# Antibody Fv design against flavin-dependent thymidylate synthase

The target is a flavin-dependent thymidylate synthase from Bacillota, an enzyme that makes the DNA building block dTMP. The sequence used here may be just one domain of the protein.

Target sequence: MLVTLKQATPDPIKTIAKIASICYDSDPKNPLGLVTHLYRNGHHSVFEHIYFTFKIEGISRACSHQLVRHRHCSFTQRSQRYCSEDGFGFVTPPSIENDEELDHYEDYMRTFVAPNYVELQTMGVPNEDARYILPNACETSLYLSCNLRELIHMANERLCMRAQWEIRELVKQMVSLVDPELQFMLVPKCESGRIICHTPCANREV

The site centers on the target's helices and loops from E169 to P188, flanked by the N-terminal segment from L5 to P12 and the tail at E205 and V206. The binder is an Fv with a heavy chain (HC) and a light chain (LC), each numbered sequentially. Residues marked HC or LC are the binder's, and all others are the target's.

Starting design: VH: QVQLQESGPGLVKPSETLSLTCSISGVSISDYLWSWIRQSPGKGLEWIGYISDDGTTKYNPSLKSRLTISVDTSKNQFSLKITSVTAADTAVYYCASHEGQQRRHLDYWGQGTPVTVSS VL: EIVLTQSPATLSVSPGGRASLSCRASQSVYYSFSWYQQKPGQAPRLVIYGIDIRGTDISPRFSGSRSGTDFNLTISRMQSGDFAVYFCQQGYRYPLTFGQGTKLEIK

All structures and outcomes here reflect a computer model's reading of the interface, not bench measurements. Each round makes one change to the baseline, the best design up to that point.

## CDR-H3 and CDR-L1

Round 1 makes HC D107Y, and predicted affinity is lower. Neither aspartate nor tyrosine steadily touches the target from this CDR-H3 position, but HC Q102 loses its packing against D179. The effect may be indirect, through the shape of the loop.

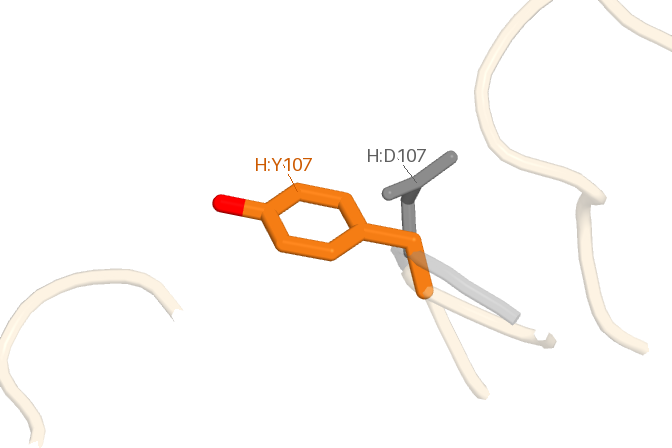
HC D107Y, with no target residue near enough to draw; close-ups show the old side chain in gray, the new in orange and target residues in blue. These views use one predicted model apiece and draw its polar contacts as dashes; a bond that most other predictions lack is treated as absent in the text.

In round 2, LC Y30F is expected to hurt. The CDR-L1 tyrosine lies against Q183, F184 and V187. Phenylalanine, the same ring without the hydroxyl, keeps Q183 and F184 but loses V187, which may account for the drop.

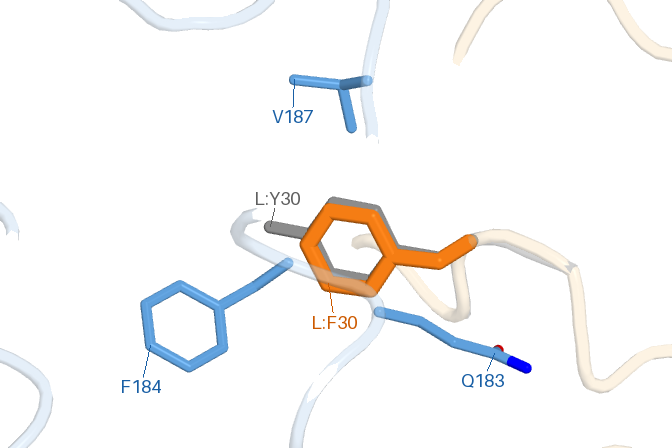
LC Y30F beside target Q183, F184 and V187.

Round 3 tries LC Y30K, and predicted affinity is much lower. The model cannot place this variant reliably, so its contacts are unknown. A flexible, charged lysine is probably a poor substitute for a ring on the largely nonpolar surface of F184 and V187.

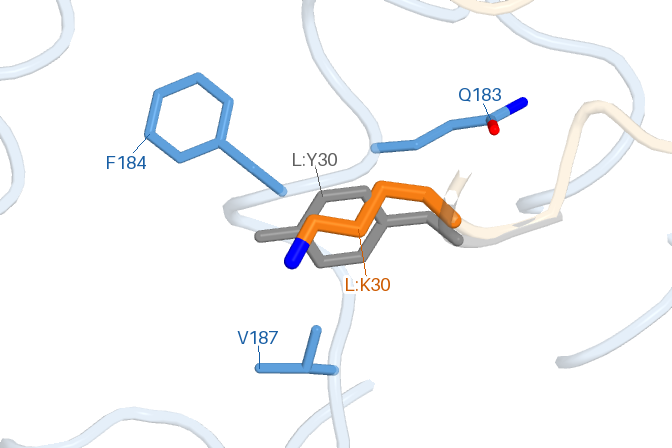
LC Y30K with target Q183, F184 and V187.

HC R103A, in round 4, is expected to help greatly. The CDR-H3 arginine only grazes L177, whereas alanine packs against it and forms a backbone-to-backbone hydrogen bond with it. Removing the long side chain seems to let the loop settle closer.

HC E99 also gains contact with L177, LC Y49 meets S176, and HC Q102 hydrogen-bonds to the T9 backbone. Hydrogen bonds from LC Y31 to the L186 backbone and from LC S32 to Q183 are lost. HC R103A joins the baseline.

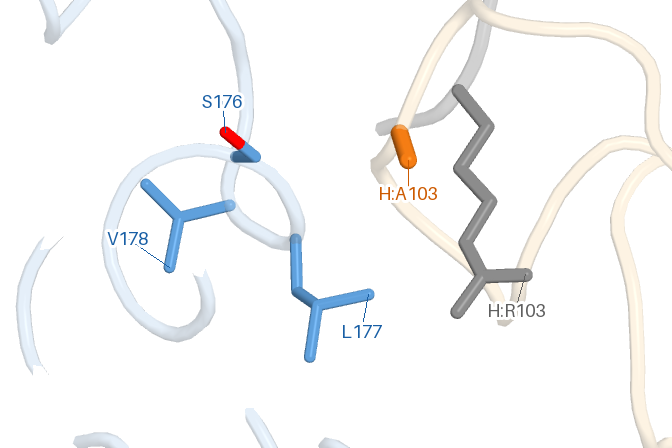
HC R103A next to target S176, L177 and V178.

With LC S32N in round 5, predicted affinity falls sharply. The CDR-L1 serine sits against P180, and its backbone hydrogen-bonds to Q183. Asparagine keeps the packing but loses that bond, suggesting that there is little spare room. Framework residue LC R66 also trades contact with V206 for a salt bridge to E205.

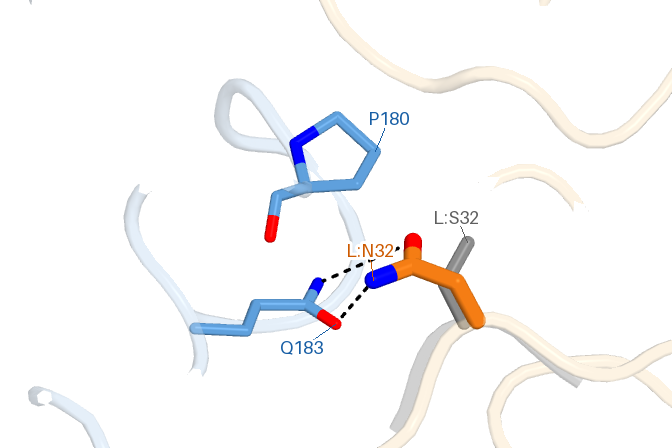
LC S32N near target P180 and Q183.

## CDR-H2 and CDR-H3

Round 6 brings HC D54E, which leaves predicted affinity about the same. The CDR-H2 side chain stays acidic and has no lasting target contact at either length. LC S32 regains a hydrogen bond to Q183, with no clear benefit, and the baseline stands.

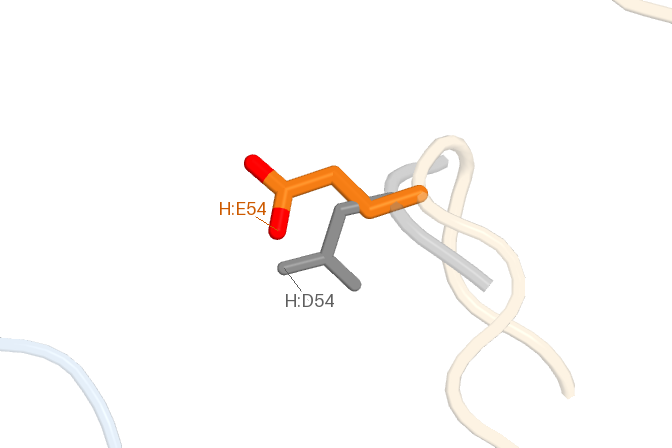
HC D54E, with no target residue within drawing range.

Round 7 introduces HC G100K, and predicted affinity is higher. Neither residue has a steady target contact, so lysine may act by reshaping CDR-H3 or reducing the flexibility that glycine allows.

HC Q101 now packs against P10, and LC Y31 gains packing on S176. HC Q102 moves its hydrogen bond from the T9 backbone to that of L5 and leaves V178, while HC E99 leaves L177. The baseline now carries both HC G100K and HC R103A.

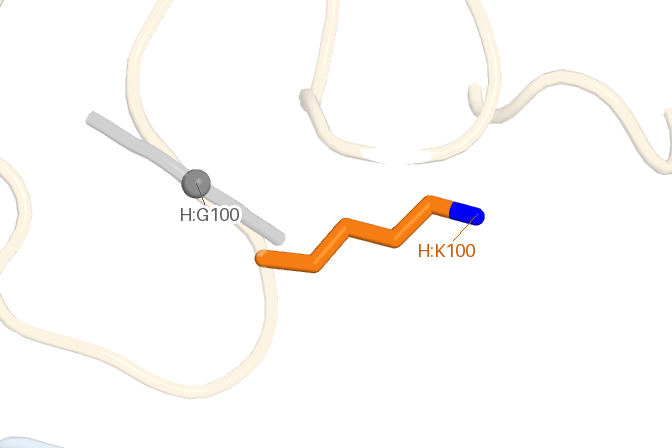
HC G100K, with the old binder overlaid on the new pose and no target residue close enough to show.

The change in round 8, HC Q101K, is expected to hurt. Glutamine rests on P10 and hydrogen-bonds to the D11 backbone. Lysine keeps P10 and reaches A8 but loses the bond, so a longer, charged side chain appears to fit this spot less well.

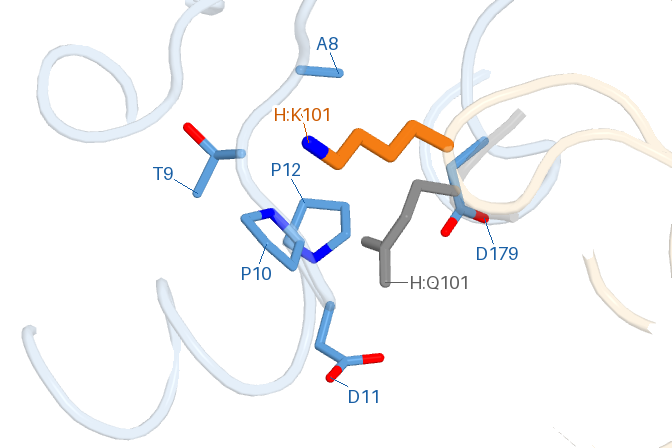
HC Q101K among target A8 through P12 and D179.

## CDR-L2, CDR-L1 and CDR-H3

Round 9 makes LC G50D, and predicted affinity is far lower. The backbone of this CDR-L2 glycine hydrogen-bonds to K172. Aspartate might seem a natural partner for that lysine, yet no dependable binding pose emerges. The loop probably passes too near the helix to take a side chain, or needs glycine's backbone freedom.

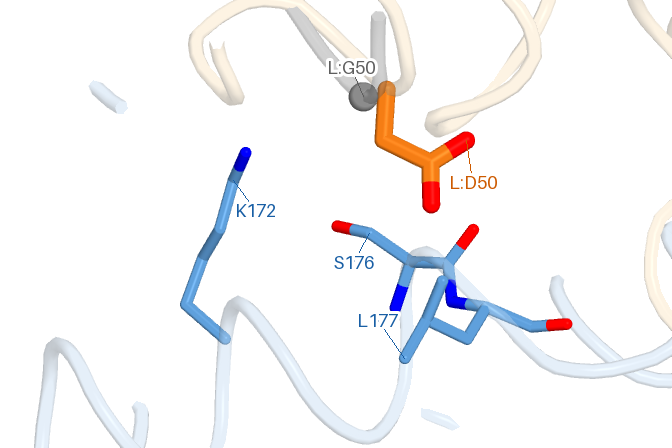
LC G50D overlaid on the earlier design's pose, with target K172, S176 and L177.

LC Y31M, in round 10, is expected to hurt badly. In this baseline the CDR-L1 tyrosine packs against K172, V175, S176 and Q183, and hydrogen-bonds to the L186 backbone. Methionine keeps K172, S176 and the bond from its own backbone to Q183, but loses the rest. The bond between LC G50 and K172 also goes. A thin, flexible chain apparently cannot fill the ring's space.

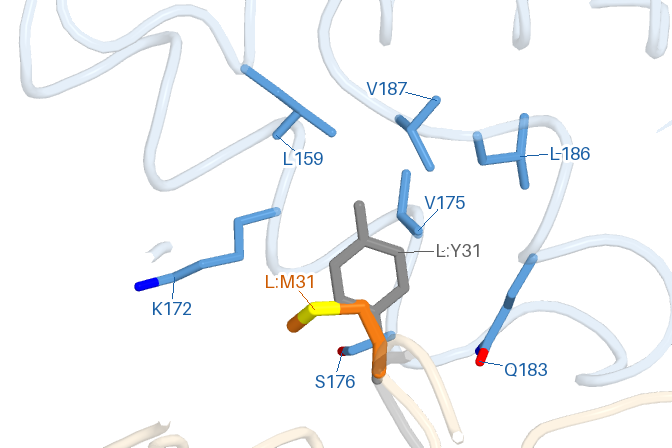
LC Y31M amid target L159, K172, V175, S176, Q183, L186 and V187.

Round 11 tests HC Q101I, and predicted affinity drops. Isoleucine gives up P10 and the D11 hydrogen bond to lie along the strand from L5 to A8. Its branched, nonpolar side chain may draw CDR-H3 into a less favorable position.

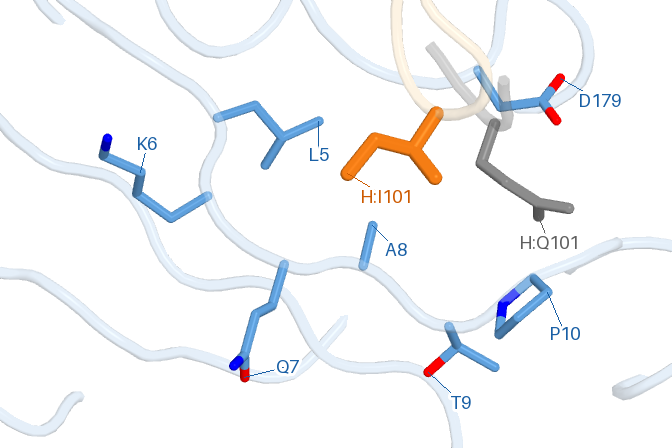
HC Q101I alongside target L5 through P10 and D179.

For LC G50P in round 12, predicted affinity is much lower. Proline packs against S176, and LC Y49 gains a hydrogen bond to that residue's backbone, but the bond to K172 disappears. CDR-H3 suffers too: HC Q101 leaves P10, HC Q102 loses its bond to L5, and HC A103 loses its bond to L177. As with aspartate, added bulk or lost flexibility probably disturbs a close fit.

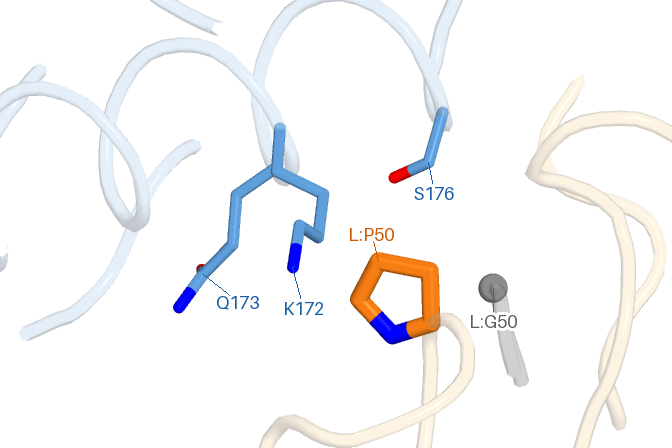
LC G50P facing target K172, Q173 and S176.

Round 13 makes LC I53Y, which is expected to hurt considerably. The CDR-L2 isoleucine touches only Q173. Tyrosine spreads over E169, K172 and Q173, hydrogen-bonding to E169 and the Q173 backbone. The like-charge pairing of LC D52 with E169 also disappears.

These apparent gains do not explain the result. One clue is that LC G50 again loses its bond to K172, so the larger ring may push the loop out of place.

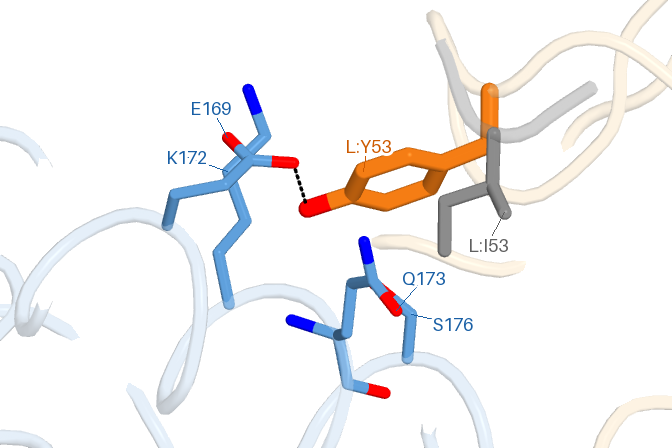
LC I53Y against target E169, K172, Q173 and S176.

LC Y31L, in round 14, lowers predicted affinity steeply. Leucine retains V175, S176 and the bond from its backbone to Q183. It loses packing on K172 and Q183 and the bond to L186, and LC G50 lets go of K172. Together with methionine, this suggests that hydrophobicity alone cannot replace tyrosine's broad ring and polar tip.

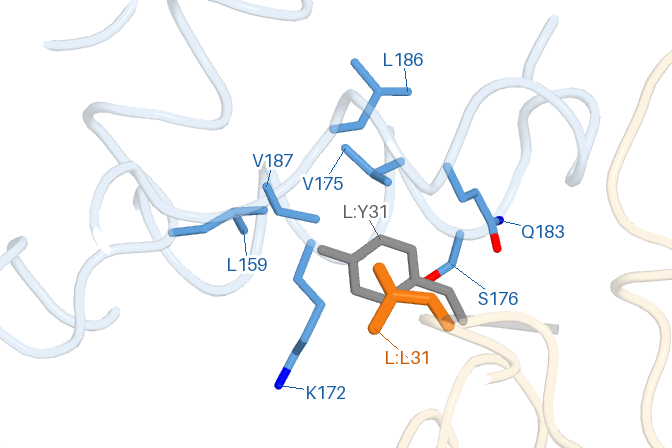
LC Y31L surrounded by target L159, K172, V175, S176, Q183, L186 and V187.

Round 15 repeats LC Y30F on the current baseline, and predicted affinity is essentially unchanged. This time phenylalanine keeps V187 as well as Q183 and F184. The hydroxyl seems dispensable when the ring covers the whole patch, and the contrast with round 2 suggests that background matters. The baseline keeps tyrosine.

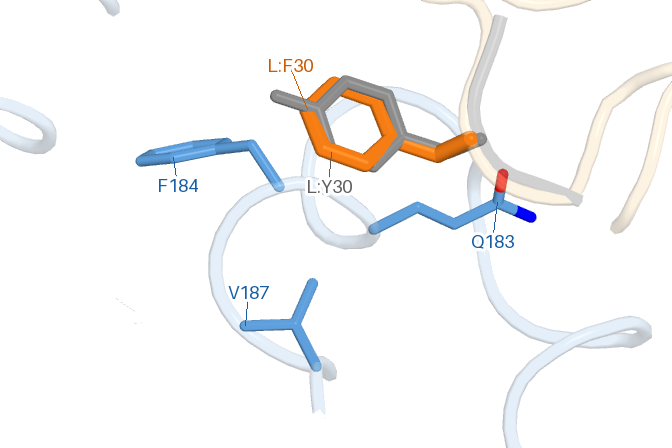
LC Y30F shown with target Q183, F184 and V187.

In round 16, HC Q101A is expected to make little difference. Alanine loses the D11 hydrogen bond and only brushes L5, A8, T9, P10 and D179. Losing that bond therefore seems insufficient to explain the lysine and isoleucine results, where an ill-fitting side chain is the likelier cause. Glutamine stays in the baseline.

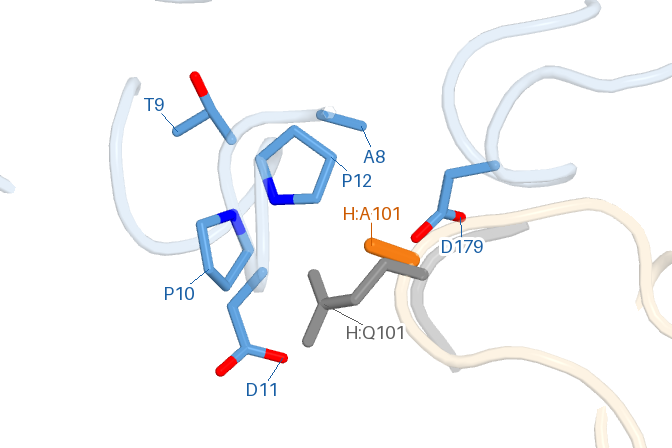
HC Q101A near target A8 through P12 and D179.

Round 17 tries LC S32H, and predicted affinity is far lower. Serine here packs against P180 and hydrogen-bonds to Q183 through both backbone and side chain. With histidine, the model settles on no trustworthy pose. Like asparagine, it is probably too large for the space.

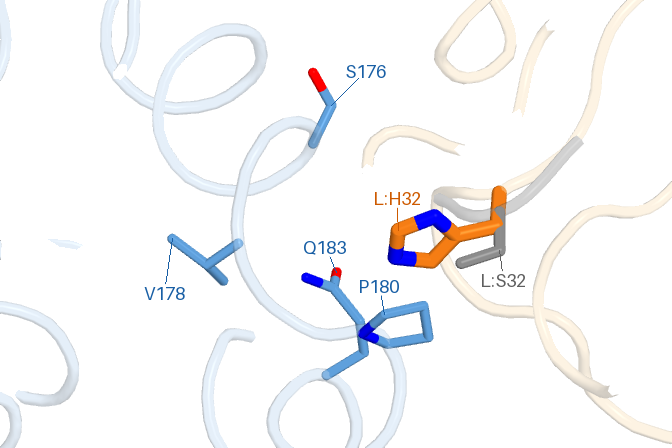
LC S32H beside target S176, V178, P180 and Q183.

## The overall interface

The best design is the round 7 baseline, carrying HC R103A and HC G100K. Its predicted affinity is much higher than that of the start, and its interface is modelled with confidence.

Final design: VH: QVQLQESGPGLVKPSETLSLTCSISGVSISDYLWSWIRQSPGKGLEWIGYISDDGTTKYNPSLKSRLTISVDTSKNQFSLKITSVTAADTAVYYCASHEKQQARHLDYWGQGTPVTVSS VL: EIVLTQSPATLSVSPGGRASLSCRASQSVYYSFSWYQQKPGQAPRLVIYGIDIRGTDISPRFSGSRSGTDFNLTISRMQSGDFAVYFCQQGYRYPLTFGQGTKLEIK

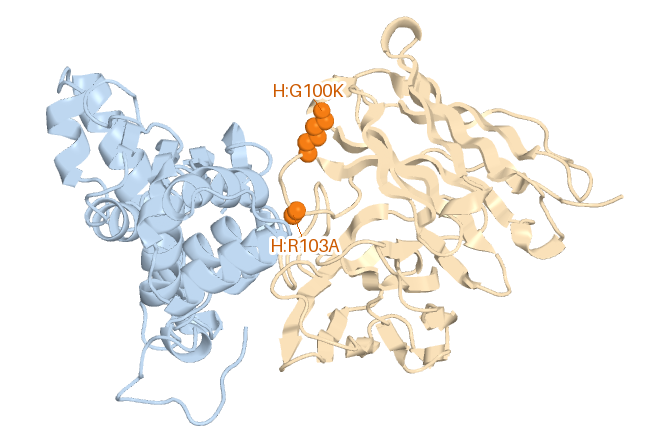
The whole final complex, with the target in pale blue, the binder in pale orange and side chains that differ from the start as orange spheres.

## What the target wants

The predictions favor a light chain that fits closely against the target from K172 to V187. That means tyrosine at LC 31, an aromatic ring at LC 30 over F184 and V187, a small serine at LC 32 beside P180 and Q183, and glycine at LC 50 near K172. At LC 53, compact isoleucine is preferred to tyrosine.

In CDR-H3, they favor alanine at HC 103, where the backbone pairs with L177, and lysine over glycine at HC 100. HC 101 accepts glutamine or alanine, and HC 107 does better as aspartate than tyrosine. The modelled interface also includes salt bridges from HC R104 to D179 and from LC D52 to K172, though no round changes those residues.

The predictions argue against added bulk at LC 32, 50 and 53, nonaromatic replacements at LC 30 and 31, and lysine or isoleucine at HC 101. Extra contacts offer no predicted advantage here when they come with a disturbed fit between the loops and the target.